User: The target is a DUF4440 domain-containing protein from a Gammaproteobacteria bacterium: MEIQNKTLKQILEVNRAFYEAFANGDFLTVKQTWSRSHQISVIHPGSVPLHGSKAVMTSWEIILENSGSSDIRCINERVYLTGESAYVVCNEVFPEGQLVATNIFVIESGVWRMVHHQAGPCPDSGQGDEPPDNENLSNESPQGSSTLLH

The starting design is a 67-residue minibinder: SMYAYIERGKRYLREDLKGKPKKEVREEFEKLAEELVEKLKAEGSDRVEELRRELRMALMIFLRYGP

This is the structural model for those sequences.
């Protein structure tokens, strides 16, 4: 329990560090949240998959240079721990709307690092309207290896 | 028809606004978006706000992630 909670907090911290760097247009810090020793990939909204460190990091450098700082916020994080890997499902909030994202992490020498990021638009017809939720207790998290954190 | 208008907006970004300054892209795209919204309204559709959201999303994706 306590060890799993510490691990989940570590993964959330790296996921949030990635989005803080993204929001600040801070390419070097974004790069630091990604794996250096594993194969990596990214699927940006509306784009084909990119594979390998060069293509992935070039894409982030271009996106951050062209966008500058942004008001991106990561919300509704759900962390799923699967052995030595984990993934976070979350929403990316921009002034213009929201995307859904999946971020996949592996542990490297005691540090969780991203190996895959994928974001895209939310389908309108499958969502339904959901009012702002002040309690964050409307929880449908299964009891499997995933835990919803606040 | 709403999907056709969404595709027309995306094509305009990709083919007519590619390489232009971001301020011009926003201004020109918003003009087209309002035209498409008004056309959907004139057709009597109840999906006008959905079209507006989809066009706004397409613009955001283009400006932040586009070529």
């Amino acid at each position: 329990m306590e060890i799993q909670n510490k691990t989940l907090k570590q993964i959330l911290e790296v996921n949030r560090a990635f989005y803080e760097a993204f929001a600040n247009g801070d390419f070097l810090t974004v790069k630091q949240t990604w794996s250096r020793s594993h194969q990596i990939s990214v699927i940006h909204p509306g784009s084909v998959p990119l594979h390998g460190s060069k293509a992935v990091m070039t894409s982030w450098e271009i996106i951050l240079e062209n966008s500058g700082s942004s008001d991106i916020r990561c919300i509704n994080e759900r962390v799923y721990l699967t052995g030595e890997s984990a993934y976070v499902v979350c929403n990316e909030v921009f002034p213009e709307g929201q995307l859904v994202a999946t971020n996949i992490f592996v542990i490297e020498s005691g540090v969780w690092r991203m190996v895959h990021h994928q974001a895209g638009p939310c389908p309108d017809s499958g969502q339904g309207d959901e009012p702002p939720d002040n309690e964050n207790l409307s929880n449908e998290s299964p009891q499997g290896s995933s835990t919803l954190l606040h | 028809s709403m999907y056709a208008y969404i595709e027309r907006g995306k094509r305009y970004l990709r083919e007519d606004l590619k390489g232009k300054p971001k301020k011009e892209v926003r201004e020109e795209f918003e003009k087209l978006a309002e035209e498409l919204v008004e056309k959907l309204k004139a057709e009597g559709s109840d999906r006008v706000e959905e079209l507006r959201r989809e066009l706004r999303m397409a613009l955001m994706i283009f400006l932040r992630y586009g070529p």

Where do they meet?

Advisor: Binder helix 3 lies across a largely hydrophobic target patch that includes F22, P45, F94 and L99, with acidic E96 alongside. From helix 2, binder K22 reaches target N66. Every structure and binding effect here is computed, not measured.

User: Round 1 brings M57F and R64Y. Is the prediction beneficial, detrimental or neutral?

Advisor: Beneficial, and this design becomes the incumbent. Both sit in helix 3. Binder M57 touches target G97, Q98 and L99, whereas F57 lies against P45, L99 and P121, plausible partners for an aromatic ring. Binder Y64 trades arginine's salt bridge with target E96 for a hydrogen bond and packs against S70, F94 and E96. The pose also shifts, and neither mutation can take sole credit.

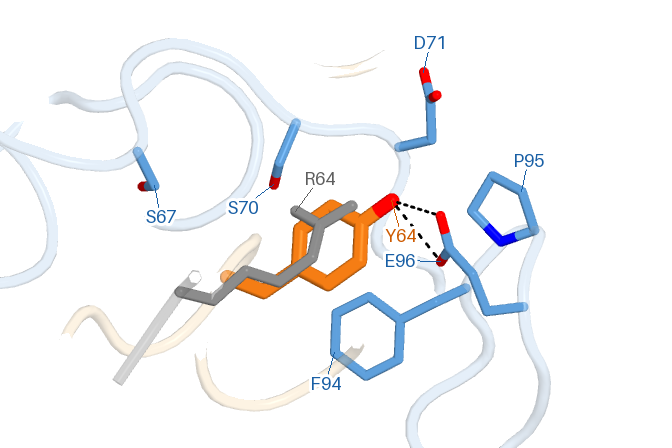
R64Y near target S70, F94 and E96, with the old side chain gray, the new one orange and target residues blue. Each close-up shows one of several predicted models, with close polar atoms joined by dashes; some don't hold up in repeat predictions, and the text doesn't count them.

User: Round 2's claim is that L63I beats the incumbent in predicted binding. Agree?

Advisor: Disagree; it's about equal, so leucine stays. In helix 3, leucine rests against target E96, while isoleucine only grazes N66, S67 and E96. That packing apparently matters little.

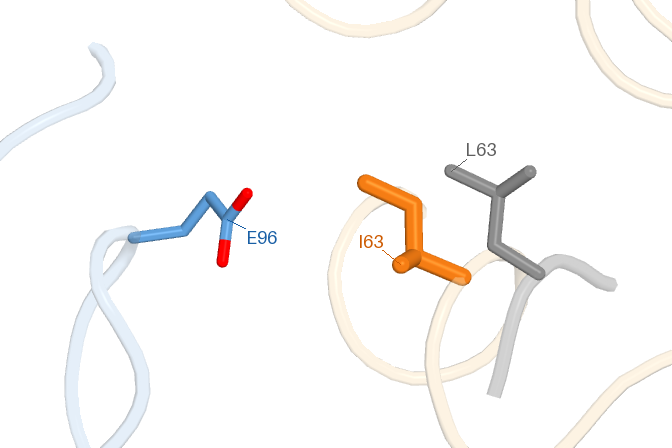
L63I beside target E96.

User: What's the predicted outcome of R26K with Y65S in round 3?

Advisor: A large reduction, with no reliable pose. In the incumbent, binder R26 in helix 2 forms salt bridges with target D71 and E96. Binder Y65, in helix 3, nestles among target F22, H44, P45, W60 and L99 and hydrogen-bonds to E92 and H117. Lysine keeps the charge, but serine cannot fill that pocket, making it the likelier culprit.

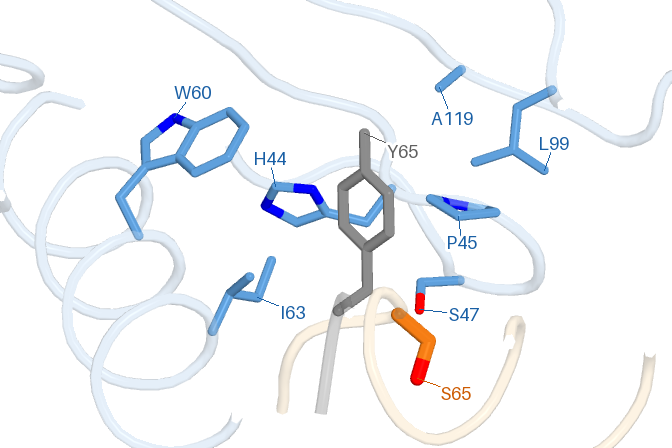
Y65S among target H44, P45, W60 and L99.

User: Which predicted label fits round 4, M60S?

Advisor: Strongly detrimental. The helix 3 methionine packs against target E96 and G97, while serine merely brushes them and F94. Serine is probably too short and polar to cover this surface.

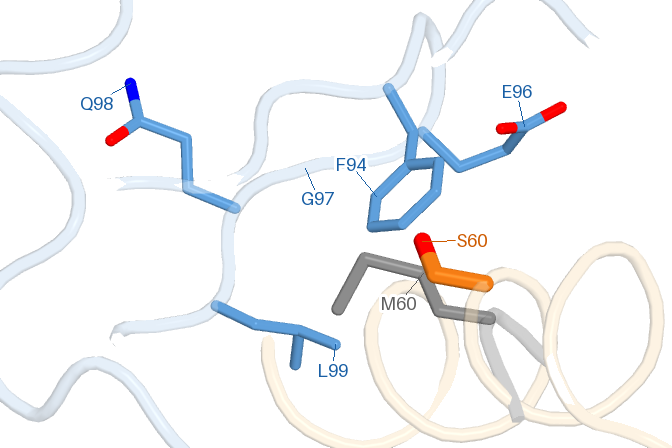
M60S facing target F94, E96 and G97.

User: Round 5: P67Q is predicted to bind better. Agree?

Advisor: Agree, and it is carried forward. The binder's terminal proline hardly reaches target N66, whereas glutamine hydrogen-bonds to S47. The backbones of binder L63 and Y64 also gain hydrogen bonds to target S67, and that of G66 to N66. These may outweigh some lost packing around target E96.

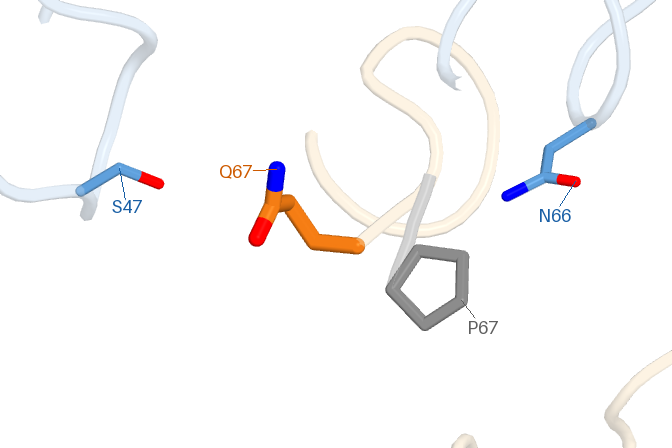
P67Q near target S47 and N66.

User: What is predicted for round 6's V37Q, L55V, F57V and G66H?

Advisor: A large reduction, with a shifted pose. Binder positions 37 and 55 make no lasting target contact either way. Valine at 57 keeps only target P121, losing P45, G46 and L99. In the tail, H66 bonds to target P45 and S47 in place of glycine's backbone bonds to N66 and S67. Either loss could contribute.

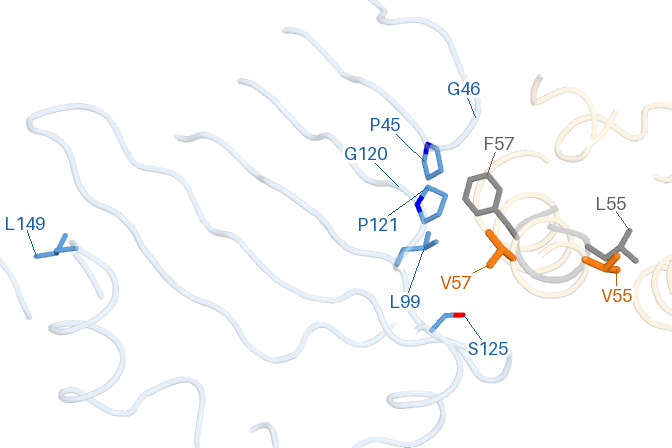
F57V and L55V, with target P45, G46, L99 and P121.

User: How would you label the prediction for K22L in round 7?

Advisor: Detrimental. From helix 2, the lysine donates hydrogen bonds to the backbone of target S67 and S69. Leucine has no side-chain donor and loses steady contact, which probably explains the drop.

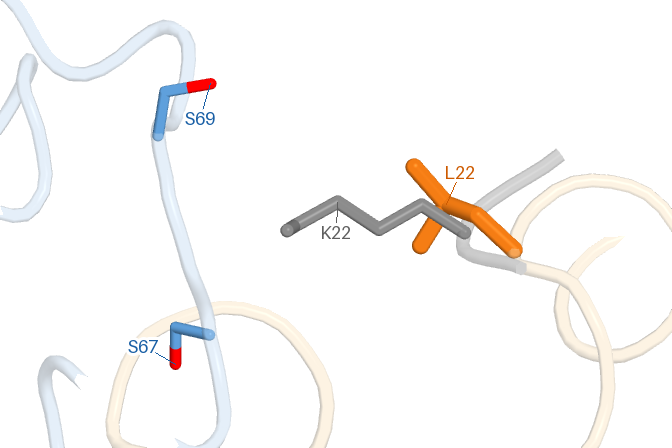
K22L opposite target S67 and S69.

User: Round 8 combines L55Q, Y64D, Y65F and Q67Y. A better predicted binder?

Advisor: No, far worse, and no credible pose emerges. Binder D64 replaces a ring with a negative charge near target E96. F65 lacks the hydroxyl for bonding to target E92 and H117, and Y67 replaces the glutamine that reaches S47. Binder L55 has no steady target contact to lose. The blame cannot be divided.

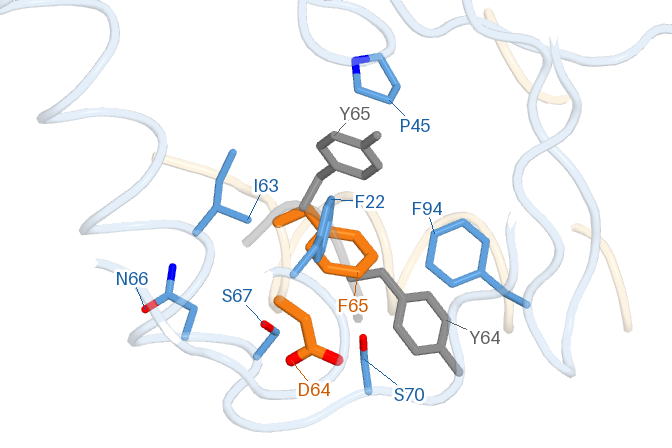
Y65F and Y64D, with target F22, P45, S70 and F94.

User: What's the computed outcome of L63I with Y65W in round 9?

Advisor: A large reduction. Tryptophan touches more of the target pocket, adding I63 and F94, but exchanges the hydrogen bonds to E92 and H117 for one to H44. Binder I63's backbone bonds to target N66 instead of S67, and neighboring backbone bonds vanish. Since L63I alone is neutral in round 2, suspicion falls on tryptophan's bulk and different bonding.

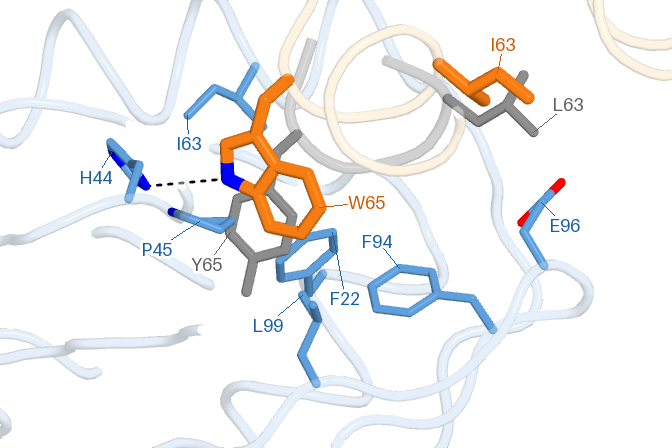
Y65W and L63I, with target F22, H44, F94 and E96.

User: Choose a predicted label for round 10: R26K, E30K, Y64M and Q67P.

Advisor: Detrimental, in a different pose. Binder K26 loses the salt bridge to target E96, and P67 the bond to S47. Binder M64 keeps target F94 but leaves S70 and E96 for F22, I63 and S67. Position 30, in helix 2, has no steady contact either way. The lost polar links may add up.

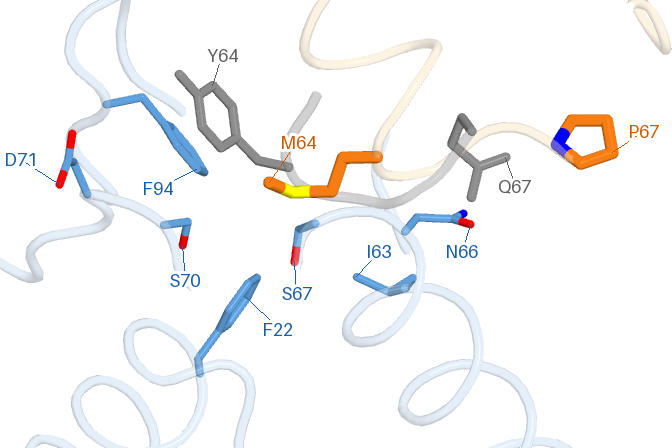
Y64M and Q67P, with target F22, I63, S67 and F94.

User: Round 11's claim is that K22D, E30L, R56S and I61R improve predicted binding. Agree?

Advisor: Disagree; it is far worse. Binder D22 loses lysine's bonds to the target backbone, and L30 makes no steady contact. In helix 3, S56 and R61 gain hydrogen bonds to the backbone of target E96 and P45 respectively, but binder Y65 loses target H117 and G66 loses its backbone bonds. The new bonds apparently cannot compensate.

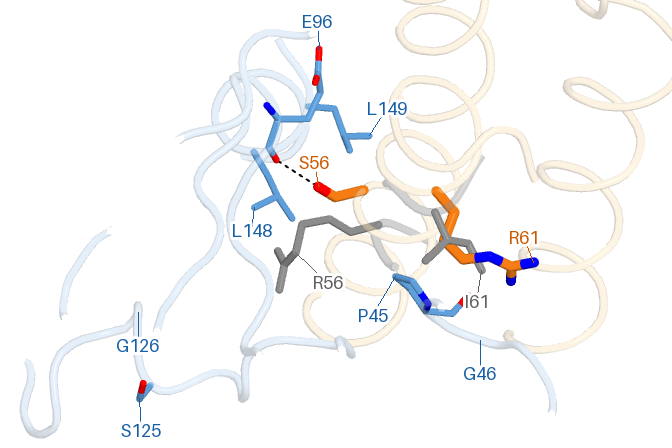
R56S and I61R, with target P45, G46 and E96.

User: What's the prediction for E30Y, R53M, L55M and Y64V in round 12?

Advisor: A reduction. Binder Y30 only skims target E96, while M53 and M55 make no steady contact. Binder V64 packs against target F22 and F94 but loses S70 and E96. The pose shifts, taking binder F57 off target P45 and G46. Losing the ring at 64 is a plausible cause.

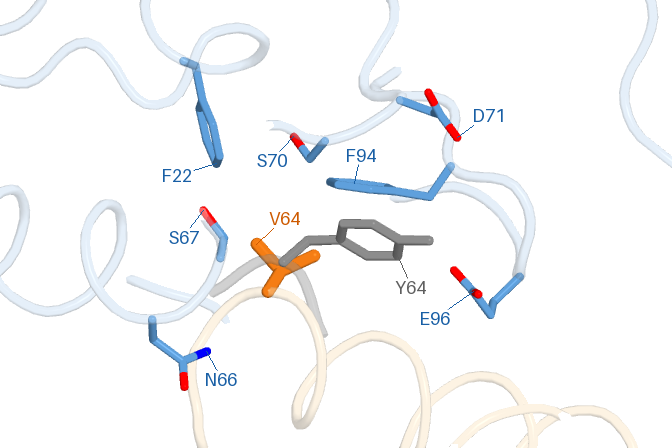
Y64V near target F22, S70, F94 and E96.

User: Which predicted label suits round 13's E30Y, K39E, E49K and Q67P?

Advisor: Beneficial, so all four enter the incumbent. Where glutamate makes no steady contact, binder Y30 packs against L148 and L149 in the target's tail and hydrogen-bonds to L148's backbone. The charge swaps at binder 39 and 49 touch nothing steadily, and P67 gives up target S47. The new hydrophobic contact may explain the gain, though E30Y is never isolated and does not make it in round 12.

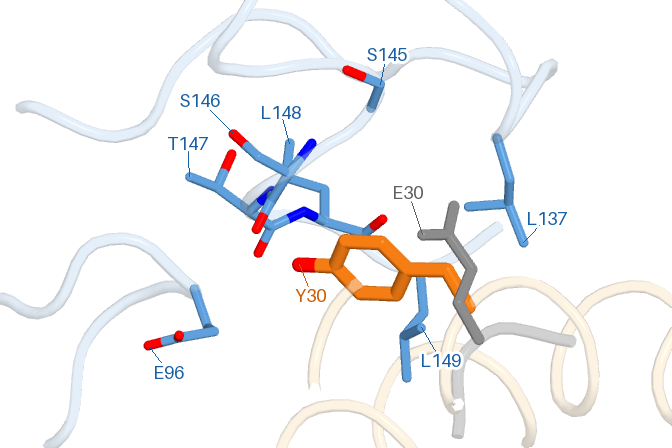
E30Y beside target L148 and L149.

User: Round 14: K22M, R52Q, L59T and L63V give a better predicted binder. Agree?

Advisor: Disagree; it is far worse, without a dependable pose. Methionine cannot supply binder K22's hydrogen bonds. The other mutations shorten helix 3 side chains that rest on the target: R52 on L149, and L59 and L63 on E96. Their separate effects are unknown.

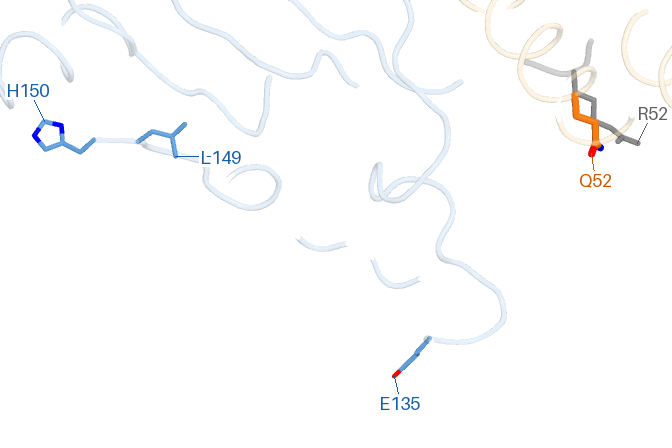
R52Q near target E135, L149 and H150.

User: What's the modelled outcome of K18P with Y65L in round 15?

Advisor: A large reduction, again with no trustworthy pose. Proline removes the hydrogen bond from binder loop residue K18 to target N66 and may distort that loop. Leucine at 65 stays hydrophobic but cannot bond to target E92 or H117. Either could matter.

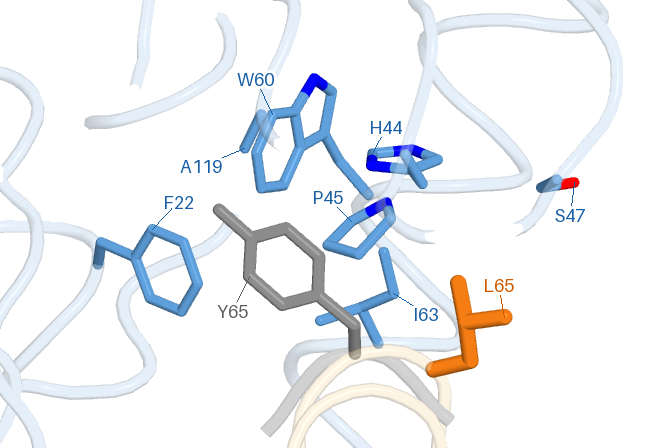
Y65L among target F22, H44, P45 and W60.

User: What's the predicted label for Y64T with G66V in round 16?

Advisor: Strongly detrimental, with a shifted pose. Binder T64 touches target F22 and F94 but loses S70 and E96. Binder V66 loses glycine's backbone bond to target N66, perhaps because a branched residue restricts the turn after helix 3.

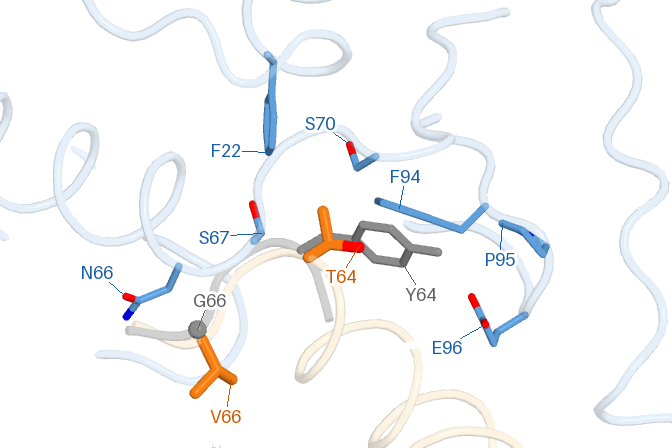
Y64T and G66V, with target F22, N66, F94 and E96.

User: Which design comes out best?

Advisor: The round 13 design: SMYAYIERGKRYLREDLKGKPKKEVREEFYKLAEELVEELKAEGSDRVKELRRELRFALMIFLYYGP

It carries E30Y, K39E, E49K, M57F and R64Y, with proline restored at 67. Its modelled interface is confident, and its predicted binding is far better than the start's.

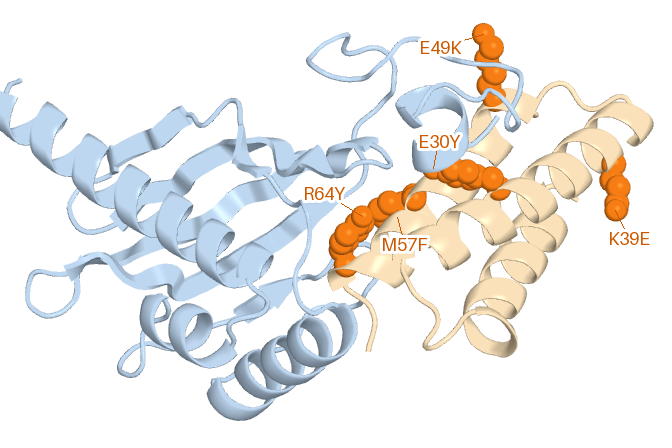
The final complex, with the target pale blue, the binder pale orange and side chains that differ from the start as orange spheres.

User: What does this target want from a binder?

Advisor: The predictions favor large hydrophobic and aromatic side chains on binder helix 3, backed by well-placed hydrogen bonds. Y65 fills the target pocket around F22, H44 and P45 while bonding to E92 and H117. Y64 spans target F94 and E96, F57 covers P45, L99 and P121, and M60 covers F94 and E96 through L99. From helix 2, K22 donates to the target backbone, R26 pairs with E96 and Y30 reaches the tail leucines. Flexible G66 appears to suit the binder's end.

Single mutations argue against serine at binder 60 and leucine at 22. The predictions also disfavor replacing Y64, Y65 or G66, or shrinking F57, though that evidence comes from combined mutations. Extra contacts seem a poor trade when they displace these anchors.